The target is a YciI family protein from Micrococcales, possibly a single domain of it. The site lies mainly along a helical stretch of charged, polar and nonpolar side chains, bordered by strand and loop residues.

Target sequence: MSLFTVTYRYTPGSGAGRDEHRPAHLAFLQRLFDEGRLVVSGPTDATGPEPGALLVVRGDSVDDVDATMAGDPFARQGYVERTTRSWAPKFGAARLAETVVETVQTGSAAAR

Starting minibinder, 74 residues: QAIEAMKNLVIKVAKERLPKNAGKYEKVINEAIKEADEKVAKAPKKAKKKVKAAAERAVMNLMYNLLYYLLNGN

A model of the two together, with the target as the first chain:
């Protein structure tokens, strides 16, 4: 499993629709987070001309992650232009790797 | 209880900030609580305490993110 960046650019005029579907959207992200597939996410440029989001997601390939994110209620409603790219963190990689290693080794005696 | 108190707070704020959509907040929270209860019910007896703690943290985290959005807008 590798890391990927997913960027959303919200479709102009989608604000009211996103308000309506945001509870389901956040529940979808919570499920991915609980499964260890969503590492972090948050809005970008929320008050700017091109509001969107950045998400860091675990998966096997760009196609795998893209198929996963197609299940997002925002994507199903057509509110999102989505770009998925593989991501190899450098600065801060040890901090991310420590979290991932600890999660994968939940059955080991090395409790943290 | 902490989950019910947080749920009531989120619904109250949703009714104030997004009244047309407040019902969707309540629906999603109730579904998450039901899913959490089902996970605990299905867990082996010796694991129920651990599964309950994890499931409750997941429900609380969802509600925190719902509330955060309602207060900060996006």
């Amino acid at each position: 499993m590798s890391l990927f960046t997913v960027t959303y650019r919200y479709t102009p005029g989608s604000g009211a629709g996103r308000d309506e579907h945001r509870p389901a959207h956040l529940a979808f992200l919570q499920r991915l987070f609980d499964e260890g597939r969503l590492v972090v996410s948050g809005p970008t440029d929320a008050t700017g001309p091109e509001p969107g989001a950045l998400l860091v997601v675990r998966g096997d390939s760009v196609d795998d992650v893209d198929a996963t994110m197609a299940g997002d209620p925002f994507a199903r409603q057509g509110y999102v232009e989505r770009t998925t790219r593989s991501w190899a963190p450098k600065f801060g990689a040890a901090r991310l790797a420590e979290t991932v290693v600890e999660t994968v080794q939940t059955g080991s005696a090395a409790a943290r | 209880q902490a989950i019910e108190a947080m749920k009531n707070l989120v619904i109250k704020v949703a009714k104030e900030r997004l009244p047309k959509n407040a019902g969707k907040y309540e629906k999603v929270i109730n579904e998450a609580i039901k899913e959490a209860d089902e996970k605990v019910a299905k867990a082996p007896k010796k694991a129920k305490k651990k599964v309950k703690a994890a499931a409750e943290r997941a429900v609380m985290n969802l509600m925190y993110n719902l509330l955060y959005y309602l207060l900060n807008g996006n």

Every structure and change in binding described here is computed, not measured. Each candidate is compared with the parent sequence, the best design up to that point. Residues belong to the binder unless marked as the target's.

## Candidate 1

Lys24, in helix 2, forms a salt bridge with target Glu20 and touches target Pro23. Asn65, in helix 3, grazes target Leu26 and Gln30. Does Lys24Ser + Asn65Gln improve binding?

Prediction: Yes, binding goes up greatly, and this becomes the parent sequence. Ser24 hydrogen-bonds to the backbone and side chain of target Glu20, Asn21 bonds to that glutamate too, and Gln65 reaches target Ala111. Short polar side chains may suit the glutamate better than a flexible lysine, though the edits are not separated here.

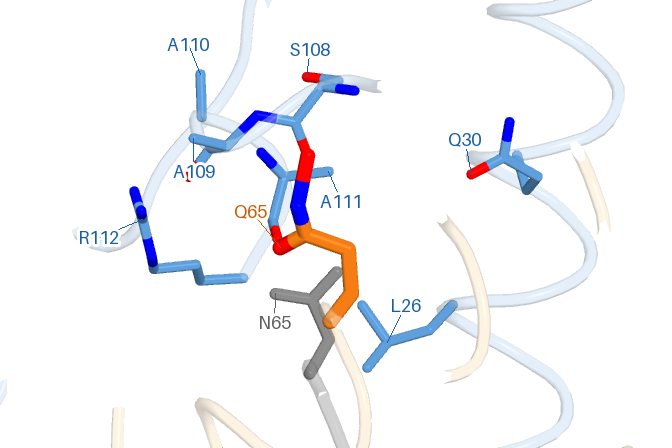
Asn65Gln near target Leu26, Gln30 and Ala111, with the old side chain gray, the new one orange and target residues blue. Throughout, dashed lines are the polar contacts of just the one model drawn; the discussion ignores those that don't recur across predictions.

## Candidate 2

In helix 3, Gln65 touches target Ala111 and Tyr68 rests against target Arg112. With Gln65Arg + Tyr68Phe, would the binder hold on more firmly?

Prediction: No, about as firmly as before, so the parent sequence stays. Arg65 sits near the like charge of target Arg112, which Phe68 only brushes. Hydrogen bonds to target Gln30 disappear, perhaps offset by Asn61 bonding to target Asp34 and Tyr69 meeting target Leu26.

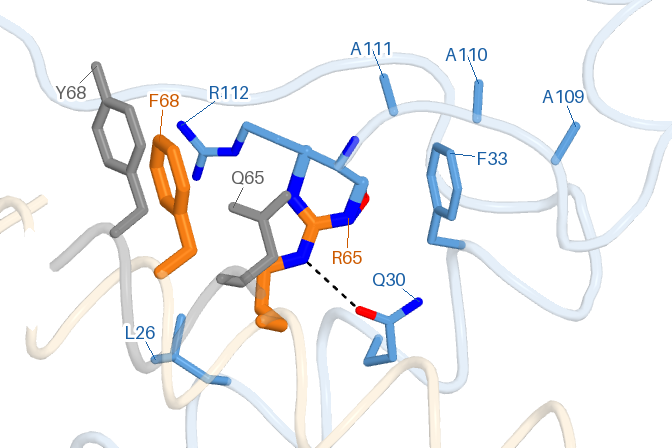
Gln65Arg + Tyr68Phe near target Leu26, Ala111 and Arg112.

## Candidate 3

Glu35, in helix 2, makes a salt bridge with target Arg31, and Asn61, in helix 3, hydrogen-bonds to target Gln30. Is Glu35Asp + Asn61Asp neutral for binding?

Prediction: No, it is detrimental. The shorter Asp35 loses the salt bridge, while Asp61 gives up the hydrogen bond and brings negative charge near target Asp34. Either edit could be responsible.

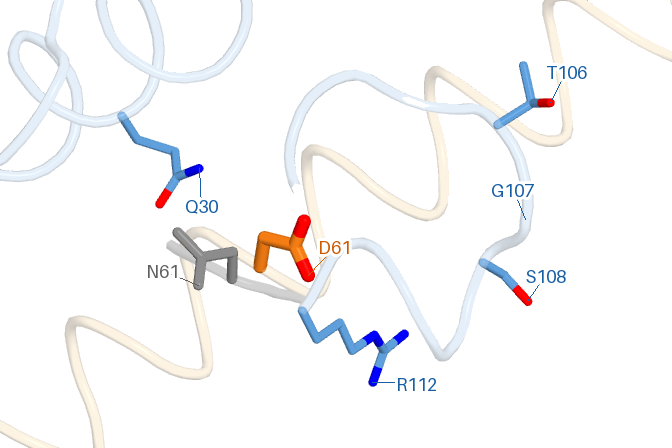
Asn61Asp near target Gln30 and Arg112.

## Candidate 4

Leu62, in helix 3, nestles among target Leu26, Ala27 and Gln30, and Gln65 touches target Ala111. Is Leu62Thr + Gln65Tyr a tighter or looser binder than the parent sequence?

Prediction: Much looser. Thr62 keeps only target Ala27, and hydrogen bonds to target Gln30 and Asp19 vanish. Tyr65 lies against target Leu26 and Ala111, but perhaps cannot replace the leucine's nonpolar bulk.

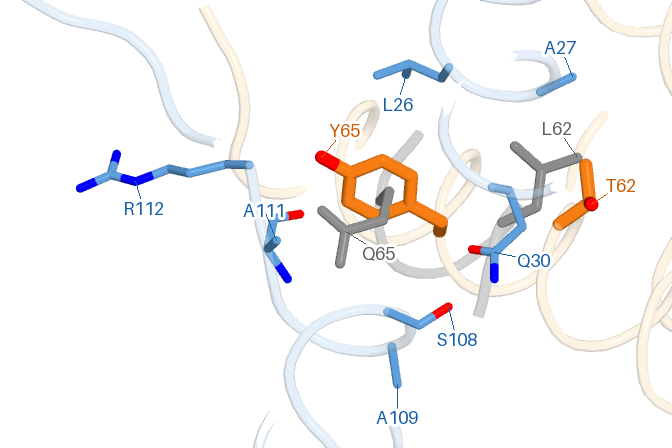
Leu62Thr + Gln65Tyr near target Leu26, Ala27, Gln30 and Ala111.

## Candidate 5

Gln1, at the binder's N-terminus, has no lasting contact with the target. Is binding preserved, improved or reduced following Gln1Ser?

Prediction: Preserved, and the edit is not kept. Ser1 also stays clear of the target, which probably explains the indifference.

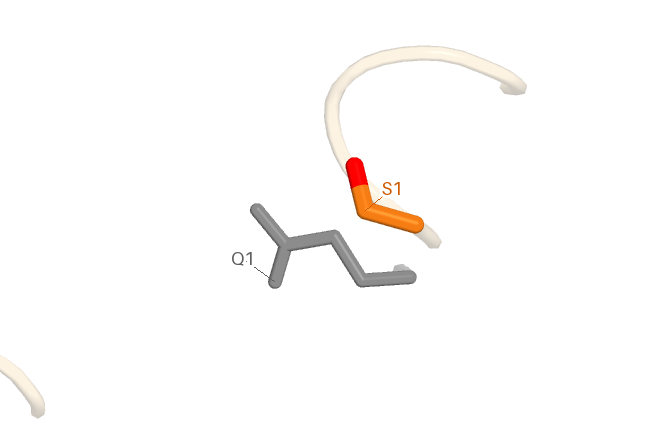
Gln1Ser, with no target residue near enough to draw.

## Candidate 6

Val28, in helix 2, sits against target Pro23 and Ala24. Does Val28Met make the design bind better?

Prediction: No, it binds far worse. The binder cannot be placed reliably on the target, so the new contacts are unknown. Methionine may be too long for the space valine fills.

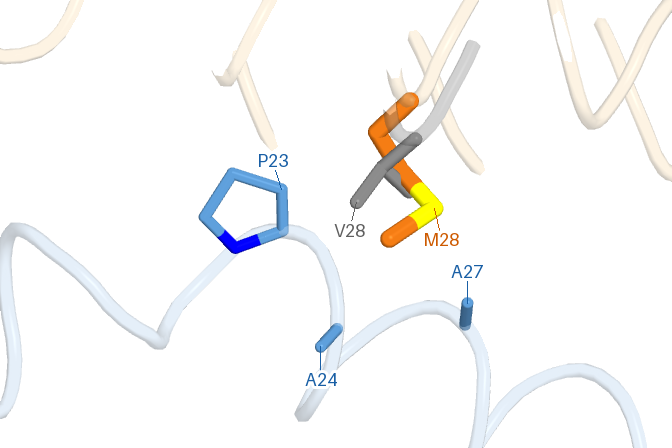
Val28Met near target Pro23, Ala24 and Ala27.

## Candidate 7

Leu62 contacts target Leu26, Ala27 and Gln30, while the C-terminal Asn74 skims target Pro43, Ala46 and Arg112. Would Leu62Phe + Asn74Leu give a firmer hold?

Prediction: No, a far weaker one. Phe62 keeps the same neighbours but loses the backbone hydrogen bond to target Gln30, and Leu74 meets target Pro43. Asn21 and Ser24 lose their bonds to target Glu20, possibly because the ring disturbs the fit across the interface.

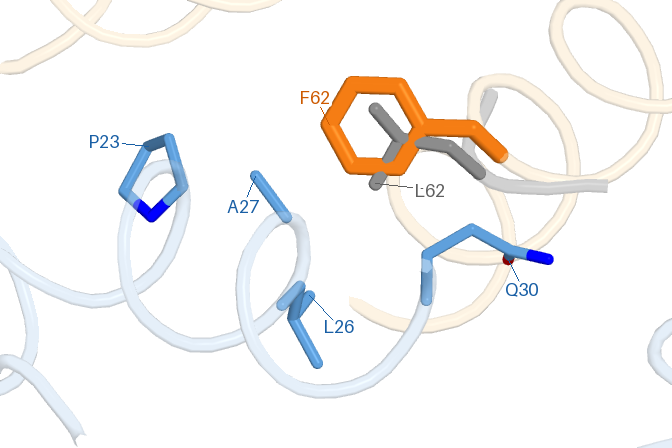
Leu62Phe near target Leu26, Ala27 and Gln30.

## Candidate 8

Lys20, in helix 2, grazes target Glu20, and Arg57, in helix 3, has no stable target partner. Is Lys20Leu + Arg57Val a neutral change?

Prediction: No, it is strongly detrimental. Neither new side chain gains a contact, yet Asn61 and Leu62 lose their hydrogen bonds to target Gln30. Contacts at the edited positions do not explain the drop.

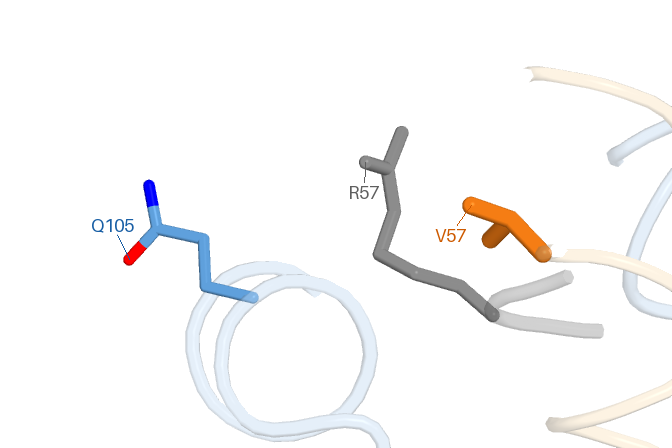
Arg57Val near target Gln105.

## Candidate 9

Asn21, in helix 2, touches target Asp19 and hydrogen-bonds to target Glu20. Relative to the parent sequence, is Asn21His tighter or looser?

Prediction: Much looser. His21 touches the same residues without the hydrogen bond, and Ser24 also loses its bonds to target Glu20. Asn21 and Ser24 appear to act as a network that the larger ring disrupts.

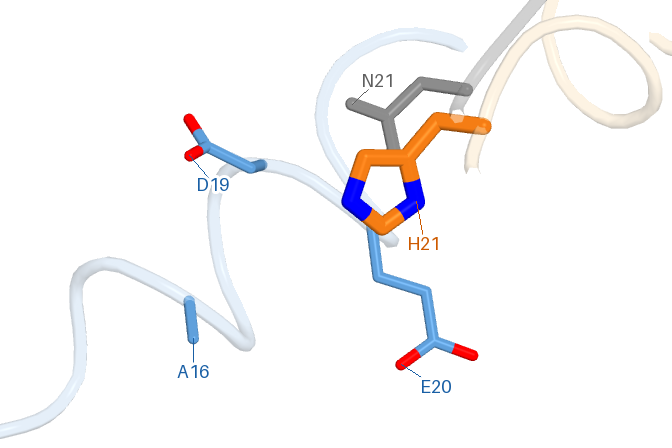
Asn21His near target Asp19 and Glu20.

## Candidate 10

Ala58, in helix 3, lightly touches target Gln30 and Asp34, and Asn61 hydrogen-bonds to that glutamine. Does Ala58Ile + Asn61Tyr preserve, improve or reduce binding?

Prediction: Binding is sharply reduced. Ile58 meets target Asp34 and Tyr61 leans on target Gln30, but the binder shifts and the hydrogen bonds to the glutamine go. The added bulk probably crowds this polar patch.

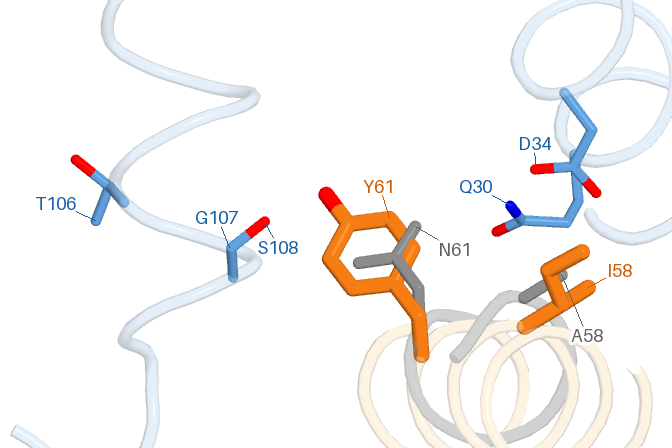
Ala58Ile + Asn61Tyr near target Gln30 and Asp34.

## Candidate 11

Val28 fits against target Pro23 and Ala24. Does Val28Tyr strengthen binding?

Prediction: No, it binds far worse. Tyr28 extends its contacts to target Ala27, and Tyr25 bonds to the backbone of target Asp19, but the network around target Glu20 breaks. A large ring here seems to add contact at the expense of better-placed hydrogen bonds.

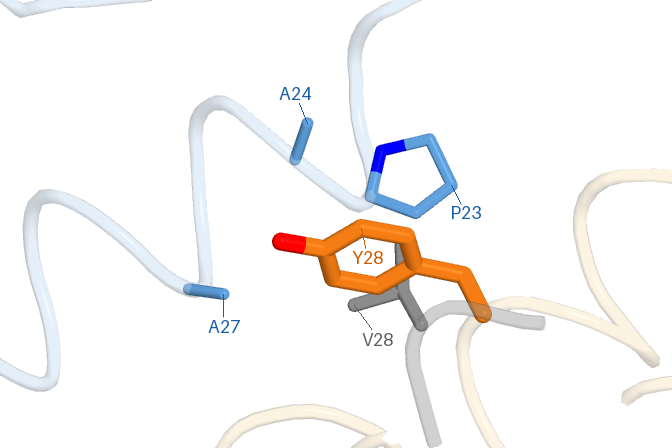
Val28Tyr near target Pro23, Ala24 and Ala27.

## Candidate 12

Ala58 only brushes target Gln30 and Asp34. With Ala58Ser, would the binder hold the target more firmly?

Prediction: Yes, more firmly, and the edit joins the parent sequence. Ser58 hydrogen-bonds to target Asp34. Its hydroxyl likely gives the carboxylate a partner while adding little bulk.

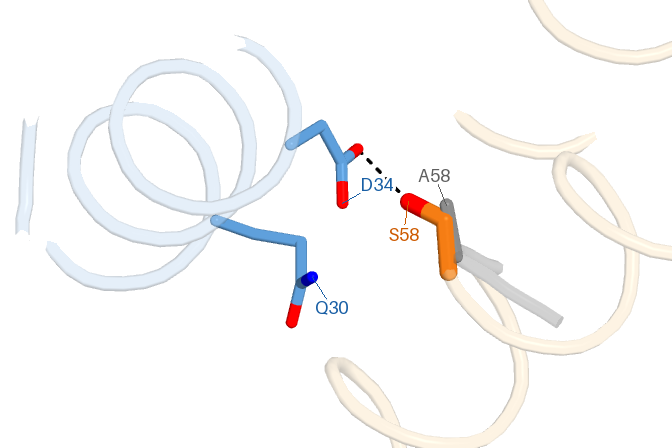
Ala58Ser near target Gln30 and Asp34.

## Candidate 13

Leu18, in a loop, grazes target Asp19, and Glu35 now makes only light contact with target Arg31. Is Leu18Phe + Glu35Lys neutral as far as binding goes?

Prediction: No, it is detrimental. Phe18 settles against target Asp19, the bonds around target Glu20 rearrange, and Lys35 lies near target Arg31. Repulsion between the positive charges, the altered network or both may be the cause.

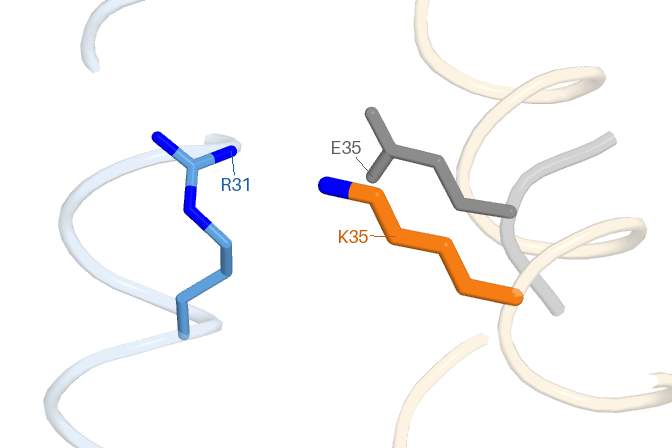
Glu35Lys near target Arg31.

## Candidate 14

Glu16, in helix 1, makes no persistent target contact, whereas Ser24 hydrogen-bonds to target Glu20. Is Glu16Lys + Ser24Lys tighter or looser than the parent sequence?

Prediction: Looser. Lys24 restores the salt bridge with target Glu20, but the hydrogen bonds from positions 21 and 24 are lost. As in candidate 1, the compact network seems worth more than the charge pair.

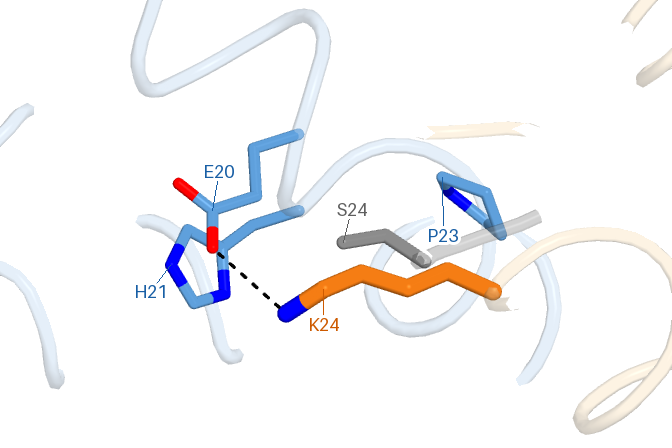
Ser24Lys near target Glu20, His21 and Pro23.

## Candidate 15

Ser24 bonds to the backbone and side chain of target Glu20. Is binding preserved, improved or reduced following Ser24Ile?

Prediction: Reduced. Ile24 rests against target Glu20 and Pro23, but its side chain cannot hydrogen-bond, and Asn21 loses its bond too. This lone edit supports the value of a small polar residue here.

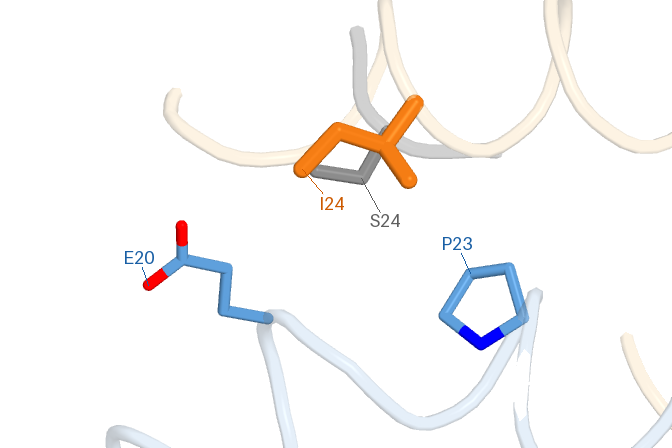
Ser24Ile near target Glu20 and Pro23.

## Candidate 16

Val28 still touches target Pro23 and Ala24. Now that the parent sequence carries Ser58, does Val28Met improve binding?

Prediction: No, it again binds far worse. Met28 keeps those neighbours, but the binder shifts and the network at target Glu20 partly breaks. With the tyrosine result, this suggests little room for anything larger than valine.

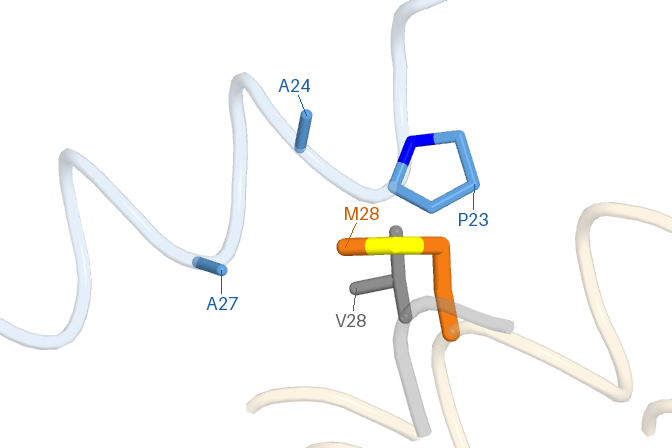
Val28Met beside target Pro23, Ala24 and Ala27.

## Candidate 17

Leu66, in helix 3, lies against target Pro23 and Leu26, and Asn74 now touches target Ala46. Would Leu66Met + Asn74Arg hold the target more firmly?

Prediction: Yes, more firmly, and both edits enter the parent sequence. Met66 keeps target Pro23, Gln65 takes up the contact with target Leu26, and Arg74 stays by target Ala46. Flexible methionine may let its neighbours settle better, but neither edit can be credited alone.

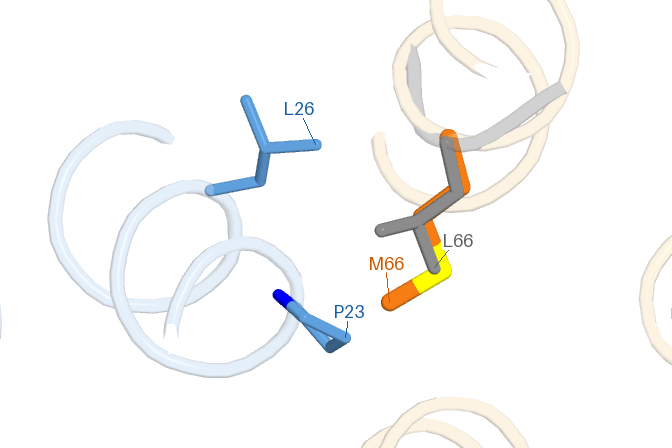
Leu66Met near target Pro23 and Leu26.

## Candidate 18

Asn21 and Ser24 each hydrogen-bond to target Glu20. Is Asn21Phe + Ser24Thr a neutral change?

Prediction: No, it is detrimental. Phe21 touches target Asp19 and Glu20, and Thr24 meets target Pro23. Neither bonds to the glutamate, despite threonine's hydroxyl, which likely accounts for the loss.

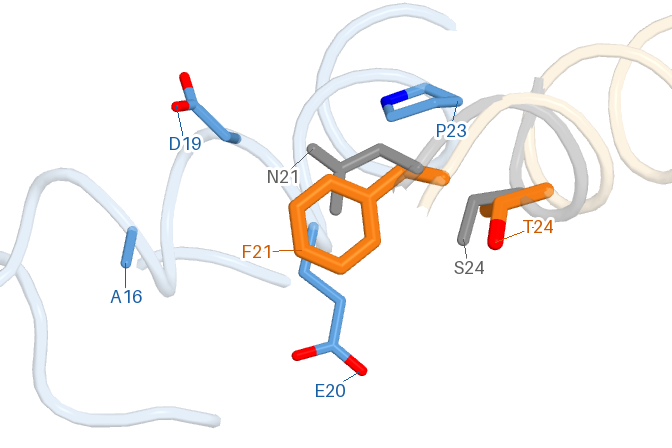
Asn21Phe + Ser24Thr near target Asp19, Glu20 and Pro23.

## Candidate 19

Leu62 sits among target Leu26, Ala27 and Gln30, while Tyr68 now has no regular target contact. Is binding preserved, improved or reduced after Leu62Lys + Tyr68Phe?

Prediction: Greatly reduced. Lys62 loses target Leu26 and brings positive charge near target Arg31, and the hydrogen bonds to target Gln30 disappear. Phe68 remains unengaged, so a charge in the leucine's largely nonpolar seat is the likelier cause.

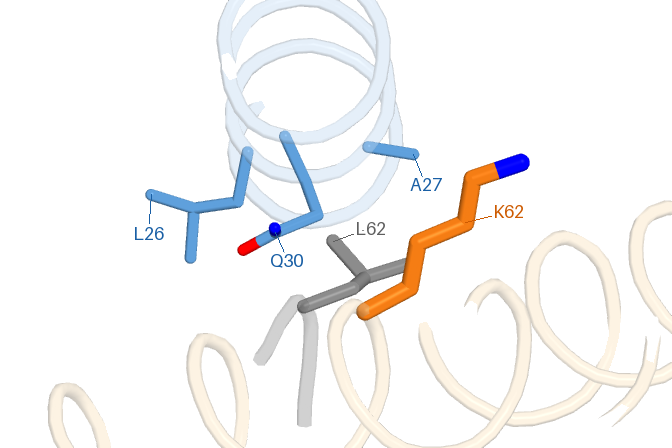
Leu62Lys near target Leu26, Ala27 and Gln30.

## What the target wants

Candidate 17 is the best design overall and is predicted to bind far better than the start, with a confidently modelled interface. It carries Lys24Ser + Ala58Ser + Asn65Gln + Leu66Met + Asn74Arg.

Final sequence: QAIEAMKNLVIKVAKERLPKNAGSYEKVINEAIKEADEKVAKAPKKAKKKVKAAAERSVMNLMYQMLYYLLNGR

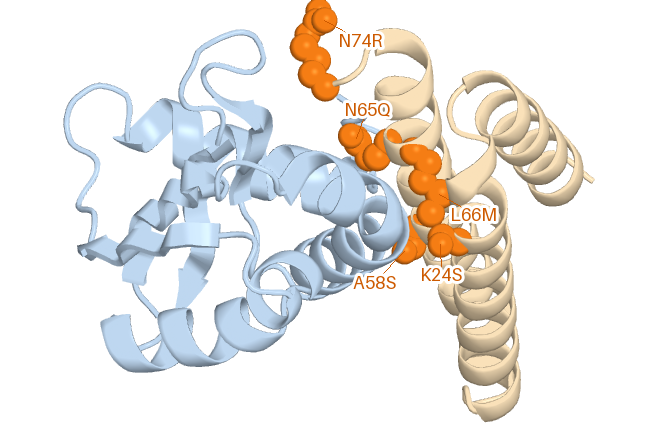
The final complex, with the target pale blue, the binder pale orange and side chains that differ from the start as orange spheres.

The predictions favor a closely fitted nonpolar centre. Tyr25, Val28 and Met66 gather around target Pro23, with compact valine preferred at 28, while leucine at 62 covers target Leu26 and Ala27.

On either side they favor short hydrogen-bonding side chains: Asn21 and Ser24 for target Glu20, Asn61 for target Gln30 and Ser58 for target Asp34. Tyr69 adds bonds to target Asp19 and Arg22. Gln65, Met66 and Arg74 belong to the favored design, though each arrives in a paired edit and its own contribution is uncertain.

The predictions argue against larger side chains at 21, 24 and 28. With the caution that paired edits require, they also disfavor bulk at 58 and 61, replacing Leu62, and like charges beside target Arg31 or Asp34. Above all, they favor keeping the hydrogen bonds to target Glu20 and Gln30 over gaining contact through bulk.